Substitutions in a nanobody against a Winslowiella KTSC domain

The binder covered a largely hydrophobic face of a KTSC domain-containing protein from Winslowiella, formed by two helices and their flanking loops. All structures and outcomes here were computed rather than measured, so experiments might tell a different story.

Target sequence: MKRRSVNSSKIHTVAYDMENKLLEIEFQQRDIYRYQQVPLTVFHLLMAAESKGQFFAENIRHHYPANRIG

Starting nanobody (VHH): QVQLQESGGGTVQPGGSLKLSCSAAPERTLRLNLMGWFRQAPGQEREFVAGINWRDGRTYYADSVKGRFTISRDNAMNAVYLQMNSVKAEDTAVYYCAADFYASGRSRGPIAEYWGQGTQVTVSS

Structure prediction before any mutation:
């Protein structure tokens, strides 16, 4: 799983595991959440979004099973 | 359950224009989540080009195509179109349509991801 830094006021890094459909988001506060069952298309739209924080809040936060891992 | 039908590929000169189309034929109970375009050149990984969130209609573009390509949709036809303008040699690739559907016809629950067979775009002088 390759972690990428992003330009966002809310999100620090993003990582995606295509085989297991796992999305990890590290927030600027450095807490890390893992989201399950995230399609490749959703990951790419997140990375392409002008506001990644807004995309996350509207399309990811409450749409996939999640747990804190860090 | 879902068939994606791509068309519109071909040869185009640098600086020219081309329009790609893709339509999906899902079962009535499926709800479209996202639809968009990826591309793959020989020896390279498949890369995102443009997409539409079907819920809110917002569009998304890879940095390499912003200002040159426009994605649009026809809600009734479950179709997306990619208008390619000011094309460059680096746009040469097989273009794949992709679509996500919710299995239950609701905007939540399991999502199935489908891909088309691809359509070739060649930019050559």
């Amino acid at each position: 799983m390759k972690r990428r830094s992003v330009n966002s006021s809310k999100i620090h890094t993003v990582a995606y595991d295509m085989e297991n459909k796992l999305l990890e988001i590290e927030f600027q506060q450095r807490d890390i959440y893992r989201y399950q069952q995230v399609p490749l298309t959703v990951f790419h739209l997140l990375m392409a979004a002008e506001s990644k924080g807004q995309f996350f809040a509207e399309n990811i936060r409450h749409h996939y099973p999640a747990n804190r891992i860090g | 359950q879902v068939q994606l039908q791509e068309s519109g590929g071909g040869t185009v000169q640098p600086g020219g224009s081309l329009k790609l189309s893709c339509s999906a034929a899902p079962e009535r109970t499926l709800r479209l989540n996202l639809m968009g375009w990826f591309r793959q050149a020989p020896g390279q990984e498949r890369e995102f080009v443009a997409g539409i969130n079907w819920r809110d209609g917002r569009t998304y573009y890879a940095d390499s195509v912003k200002g040159r390509f426009t994605i649009s949709r026809d809600n009734a036809m479950n179709a997306v179109y990619l208008q390619m303008n000011s094309v460059k040699a680096e746009d040469t690739a097989v273009y794949y349509c992709a679509a996500d559907f919710y299995a239950s016809g609701r905007s939540r629950g399991p999502i199935a991801e489908y891909w088309g067979q691809g359509t070739q775009v060649t930019v050559s002088s």

Numbering runs sequentially along each chain, without an antibody scheme. Substitutions are always in the binder, and each variant was compared with the template, meaning the best design up to that point.

The first variant was I111P in CDR3, where isoleucine lay against target P39. Predicted binding was on par with the template, which was kept. Proline held P39 and reached target Y64, and binder P110 met target Q37, without evident benefit.

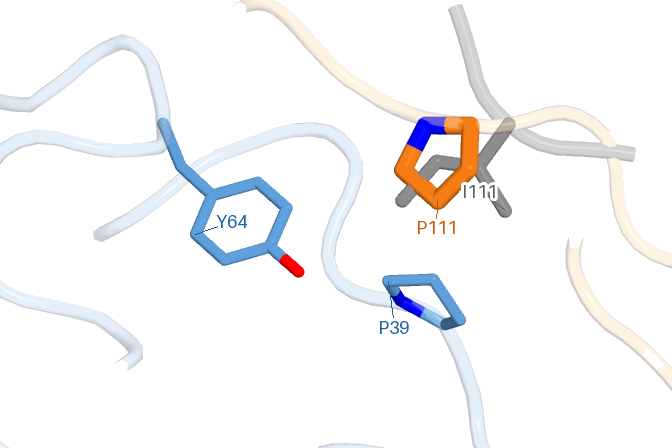
I111P near target P39 and Y64, with the old side chain gray, the new one orange and target residues blue, as in every close-up. Each close-up shows one of several predicted models, with close polar atoms joined by dashes; only those that persist from model to model count as bonds in the text.

N53E replaced a CDR2 asparagine that hydrogen-bonded to target N59. It was expected to raise affinity and became the template. The contacts do not readily explain this, since glutamate lost that bond and sat near the like-charged target E58. Elsewhere, binder D56 moved away from E58, and binder E113 traded a salt bridge with target K21 for another hydrogen bond to target T41.

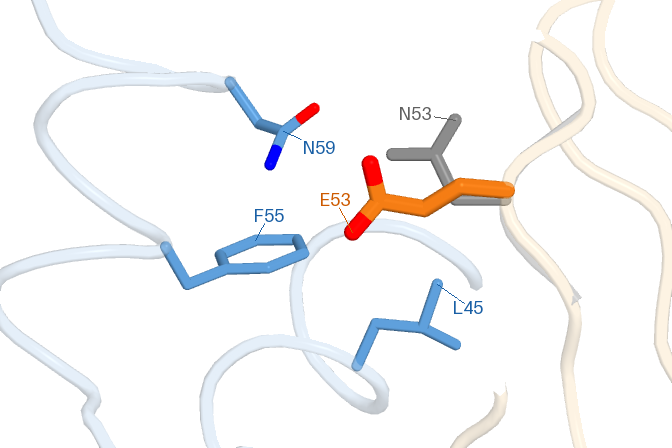
N53E with target L45, F55 and N59.

L34F enlarged a CDR1 leucine resting on target T41, V42 and L45. The predicted verdict was a large loss. The ring missed V42, while binder F48, Y60 and D100 lost target L45, F55 and P39, respectively. In this setting, the extra bulk seemed to unseat its neighbors.

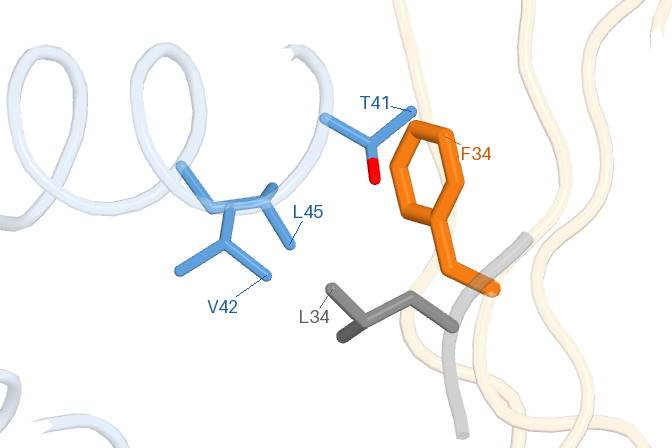
L34F with target T41, V42 and L45.

D100V changed a CDR3 aspartate that packed against target P39 and T41 and hydrogen-bonded to T41. It likely made a much tighter binder and was carried forward. Valine kept both packing partners without the hydrogen bond, and binder L34 let go of T41. Burying a carboxylate means stripping away its water, which probably cost more than the bond repaid.

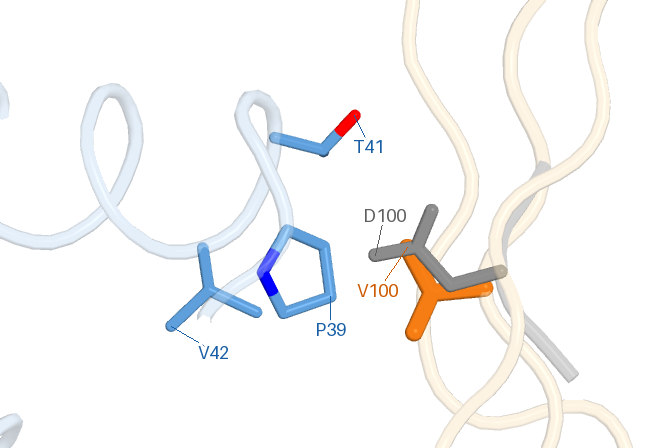
D100V with target P39, T41 and V42.

Next came Y60L in CDR2, where tyrosine spanned target L45, A48, A49 and F55. Modelled binding was far weaker than the template's. Leucine fell short of F55, and although binder L34 and E53 picked it up, E113 lost its bond to the target L40 backbone. The broad ring apparently filled this patch in a way leucine could not.

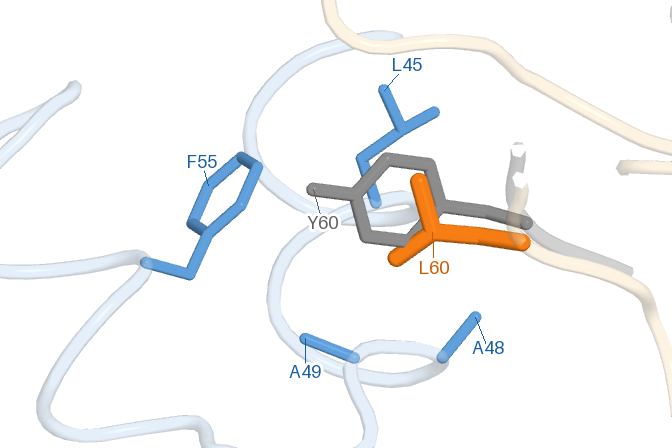
Y60L with target L45, A48, A49 and F55.

L34F was then tried with V100 in place, the leucine now touching target V42 and L45. It was expected to leave affinity intact, and the template stayed. This time phenylalanine kept both partners and extended to target F55 and N59. The backgrounds of the two attempts differed only at binder position 100, suggesting that valine there let the ring settle.

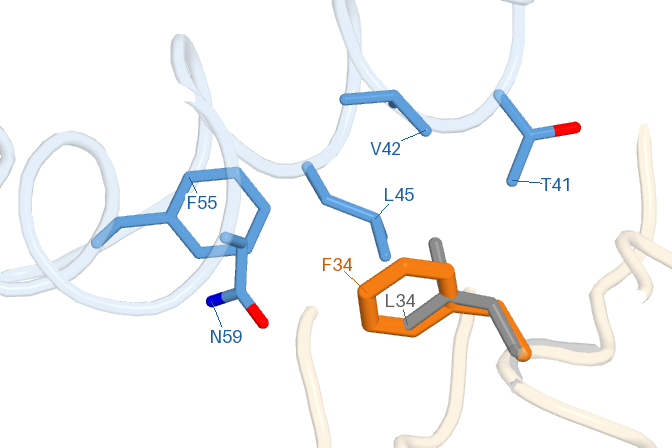
L34F with target T41, V42, L45, F55 and N59.

L34F+I111P combined that substitution with replacement of the isoleucine, which by now rested on target Y64. The prediction was a gain, and both entered the template. F34 again covered target V42, L45, F55 and N59, while binder P111 met target H63 and Y64, and binder P110 added target Y64 and P65. Adjacent prolines may have stiffened CDR3 against this target loop. Since L34F alone was neutral here, I111P seemed to tip the balance, though it had not helped the starting design.

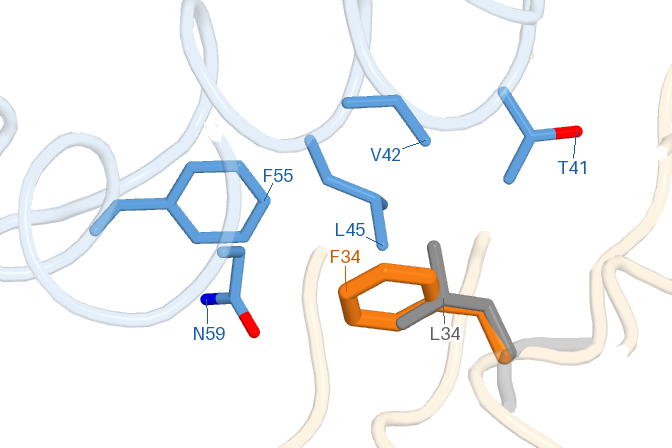
L34F with target T41, V42, L45, F55 and N59.

R55P replaced a CDR2 arginine that had no lasting contact with the target. It likely made a looser binder. Proline made no contact either, so the cause may have been a constrained backbone or the loss of positive charge near target E58.

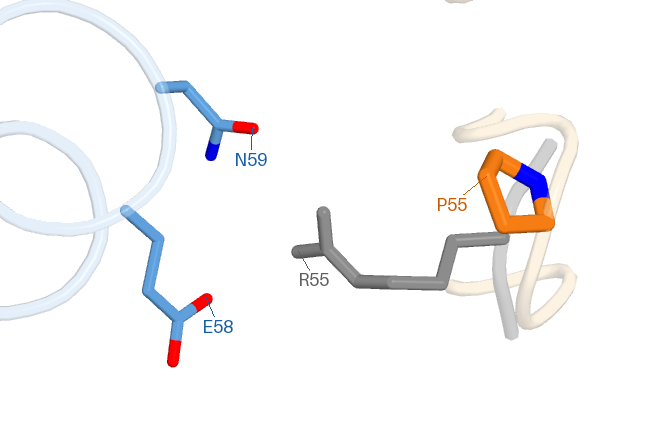
R55P with target E58 and N59.

F34L+R58G removed the ring lying on target V42, L45, F55 and N59, along with a CDR2 arginine that grazed target Q54 and E58. Computed binding matched the template, which was retained. Leucine returned to target T41, V42 and L45, glycine made no steady contact, and binder E53 took up target F55. Neither old side chain appeared essential, although opposing effects could have canceled.

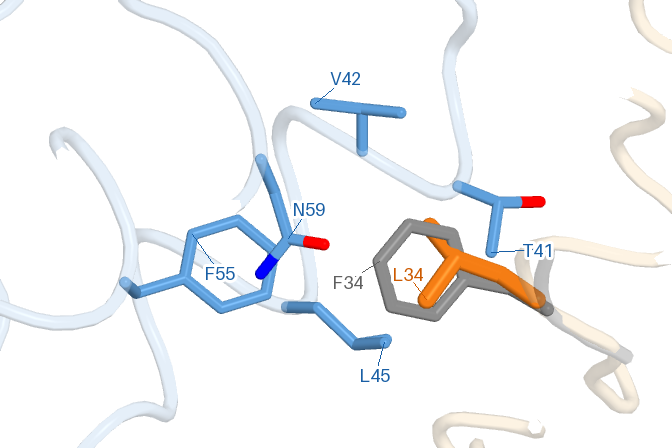
F34L with target T41, V42, L45, F55 and N59.

P110F+P111L replaced the CDR3 prolines, which together covered target Q37, H63, Y64 and P65. The pair was expected to lower affinity. Phenylalanine only brushed Q37 and H63, and leucine held just Y64. The prolines' compact shape probably mattered more than hydrophobic bulk, but the two effects were not separated.

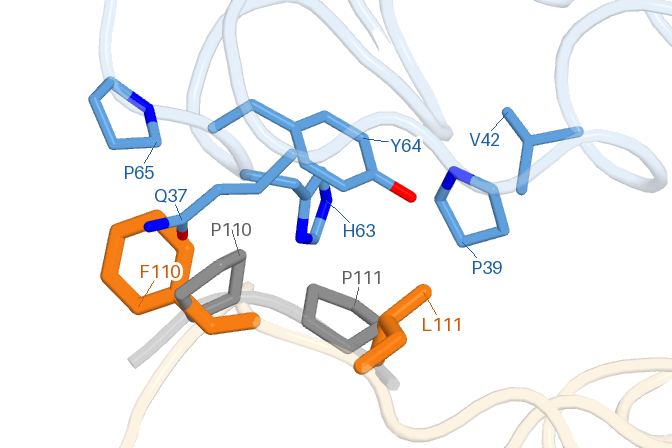
P110F+P111L with target Q37, P39, V42, H63, Y64 and P65.

G51I+Y60K changed a CDR2 glycine that skimmed target L45 and the tyrosine on target L45, A48, A49 and F55. The predicted result was a large loss. The binder could not be placed reliably, so no new contacts could be read. Crowding at 51, a charge on the hydrophobic patch, or both could have been responsible.

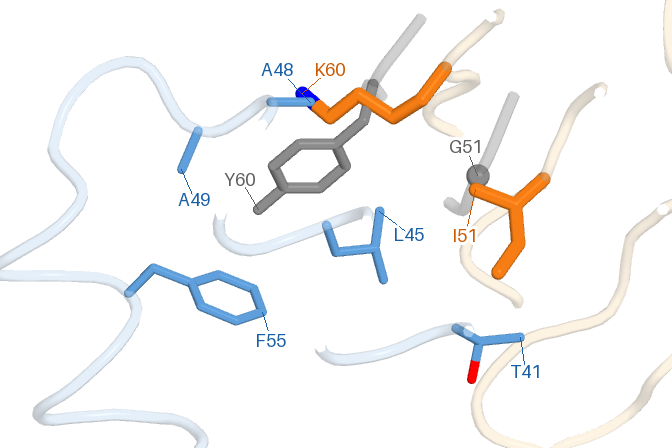
G51I+Y60K with target T41, L45, A48, A49 and F55.

F34N+R58N put asparagines in place of the ring on target V42, L45, F55 and N59 and the arginine at the edge of target Q54 and E58. This likely made a far looser binder. Binder N34 hydrogen-bonded to target T41 and kept only L45 of its former partners, N58 made no steady contact, and P110 lost target Y64 and P65. Because R58 had been dispensable alongside F34L, I suspect the polar residue at 34, though it was not tested alone.

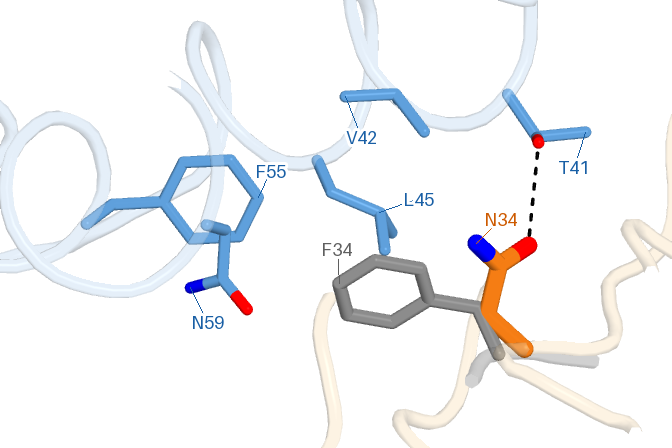
F34N with target T41, V42, L45, F55 and N59.

G51V altered only the glycine beside target L45. Modelled binding was weaker than the template's. Valine added packing against target T41 and L45, yet a side chain here may have crowded the interface or strained the binder's backbone.

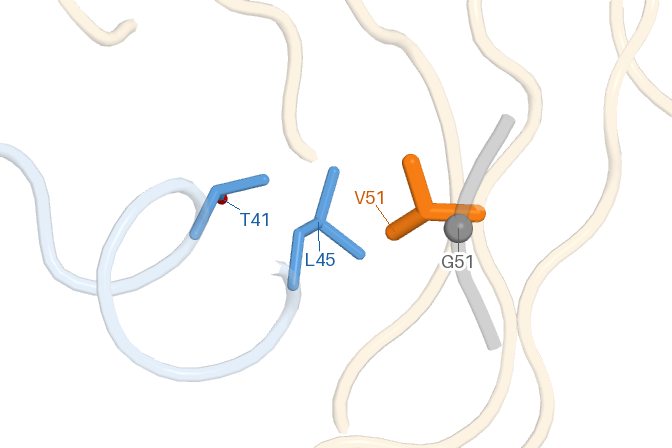
G51V with target T41 and L45.

G51Y+Y102M changed the same glycine and a CDR3 tyrosine that lightly touched target H63. It was expected to lower affinity sharply. Binder Y51 packed against target T41 and L45 and hydrogen-bonded to T41, while M102 still only grazed H63. Binder F34 lost target V42 and binder V100 lost target P39, consistent with crowding at 51, although Y102M may have contributed.

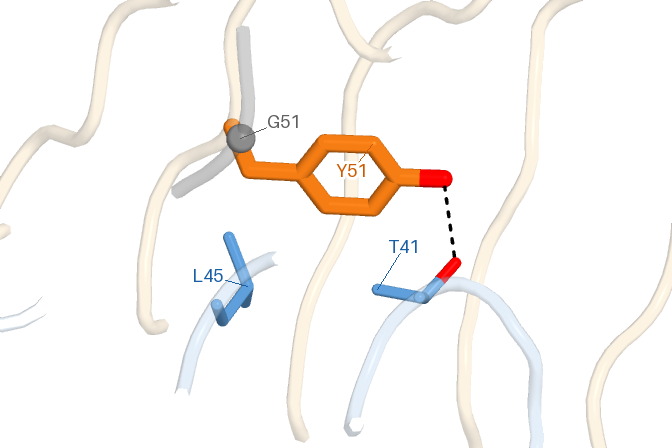
G51Y with target T41 and L45.

R55K returned to the arginine without a steady target partner. The predicted effect was neutral, and the template stayed. Lysine just reached target E58, and presumably its similar charge and flexibility made it an adequate stand-in.

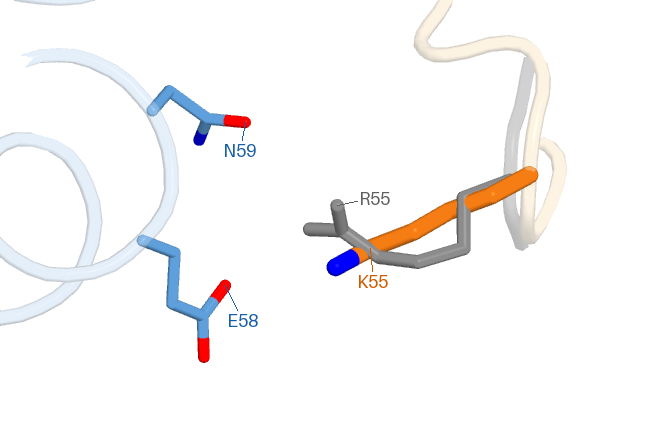
R55K with target E58 and N59.

F34W enlarged the ring on target V42, L45, F55 and N59. It likely made a much looser binder. Tryptophan touched only target T41 and L45, binder F38 lost target L40, and binder P110 lost target Y64 and P65. The indole was probably too large for the site and shifted the binder.

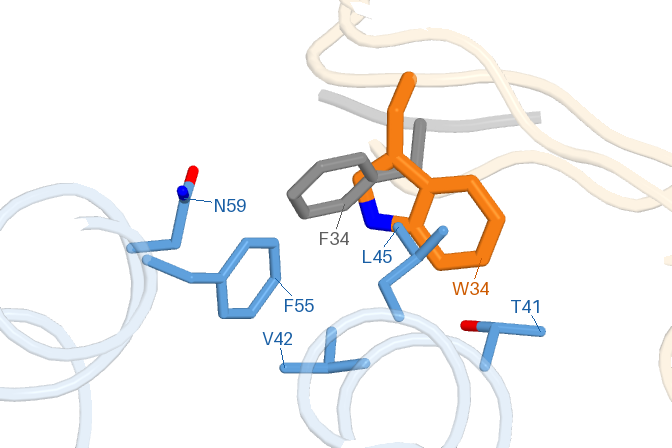
F34W with target T41, V42, L45, F55 and N59.

R55F put an aromatic ring in place of the arginine that stood clear of the target. Computed binding was weaker than the template's. The ring found no partner either. With lysine tolerated and proline not, this suggested a preference for a flexible, positive side chain, perhaps offsetting the nearby acidic residues.

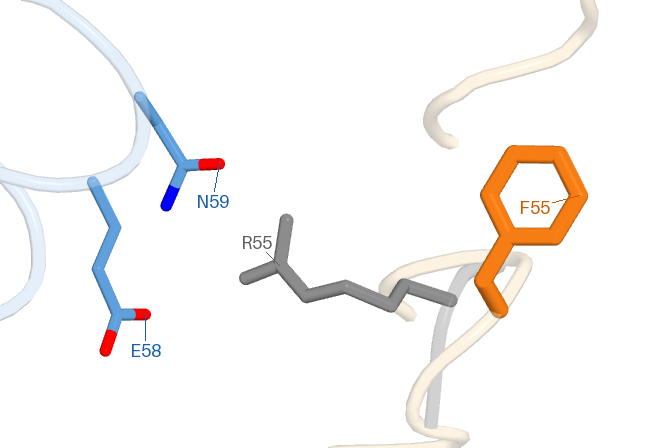
R55F with target E58 and N59.

V100M lengthened the side chain resting on target P39 and T41. It was expected to reduce affinity greatly. Methionine left P39 and lay on T41 and target V42, while binder F34 lost target V42, F55 and N59. The longer chain apparently intruded on the ring's space, again linking positions 34 and 100.

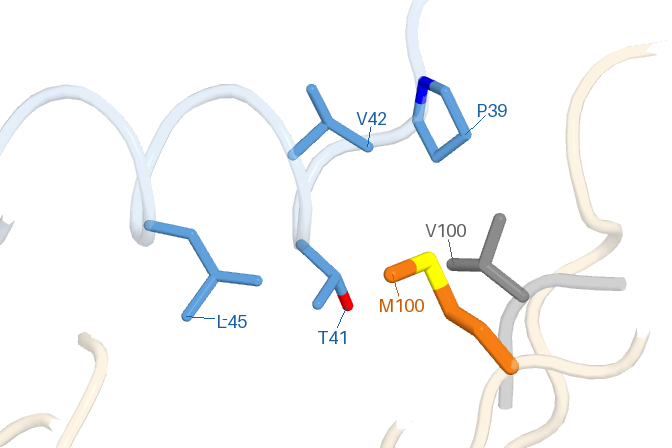
V100M with target P39, T41, V42 and L45.

Y60L was revisited on this template, where tyrosine still covered target L45, A48, A49 and F55. The predicted verdict was a large loss. No dependable binding geometry emerged, which supported the tyrosine's role as an anchor.

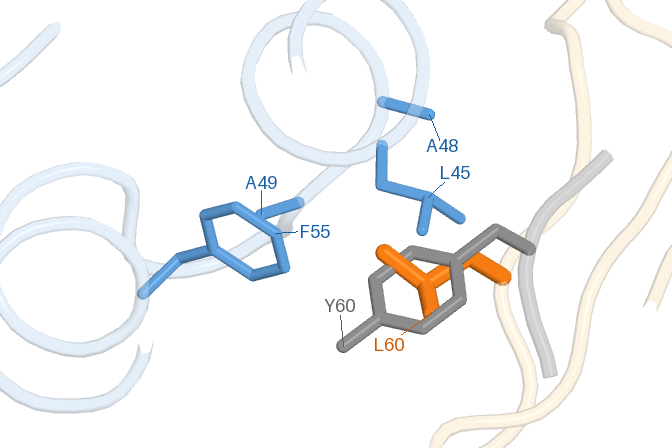
Y60L with target L45, A48, A49 and F55.

The best design overall carried L34F+N53E+D100V+I111P. It was predicted to bind far better than the start, with a confidently modelled interface.

Final sequence: QVQLQESGGGTVQPGGSLKLSCSAAPERTLRLNFMGWFRQAPGQEREFVAGIEWRDGRTYYADSVKGRFTISRDNAMNAVYLQMNSVKAEDTAVYYCAAVFYASGRSRGPPAEYWGQGTQVTVSS

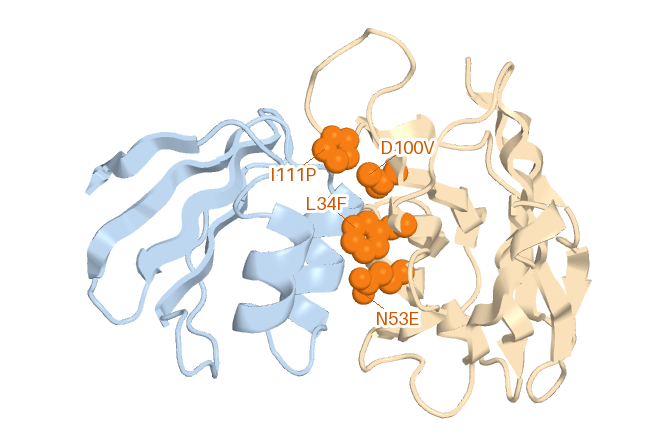
The final complex, with the target pale blue, the binder pale orange and side chains that differ from the start as orange spheres.

The predictions favor a closely fitted hydrophobic surface for this target. That means tyrosine at binder position 60 over target L45, A48, A49 and F55, a compact nonpolar valine at 100 against target P39 and T41, and leucine or phenylalanine at 34 on target V42 and L45, the ring tolerated only once V100 was present. Prolines at binder 110 and 111 suit the target's H63 to P65 loop. Binder framework residues F38, F48 and W115 cover target L40, T41, H44 and L45, and binder E113 hydrogen-bonds to the target L40 and T41 backbone, though none of these was varied.

In the binder's CDR2, the predictions also favor glycine at 51, arginine or lysine at 55 and, for unclear reasons, glutamate at 53. They disfavor aspartate or methionine at 100, tryptophan and probably polar residues at 34, loss of the ring at 60, and added bulk at 51, even when it brings new contacts.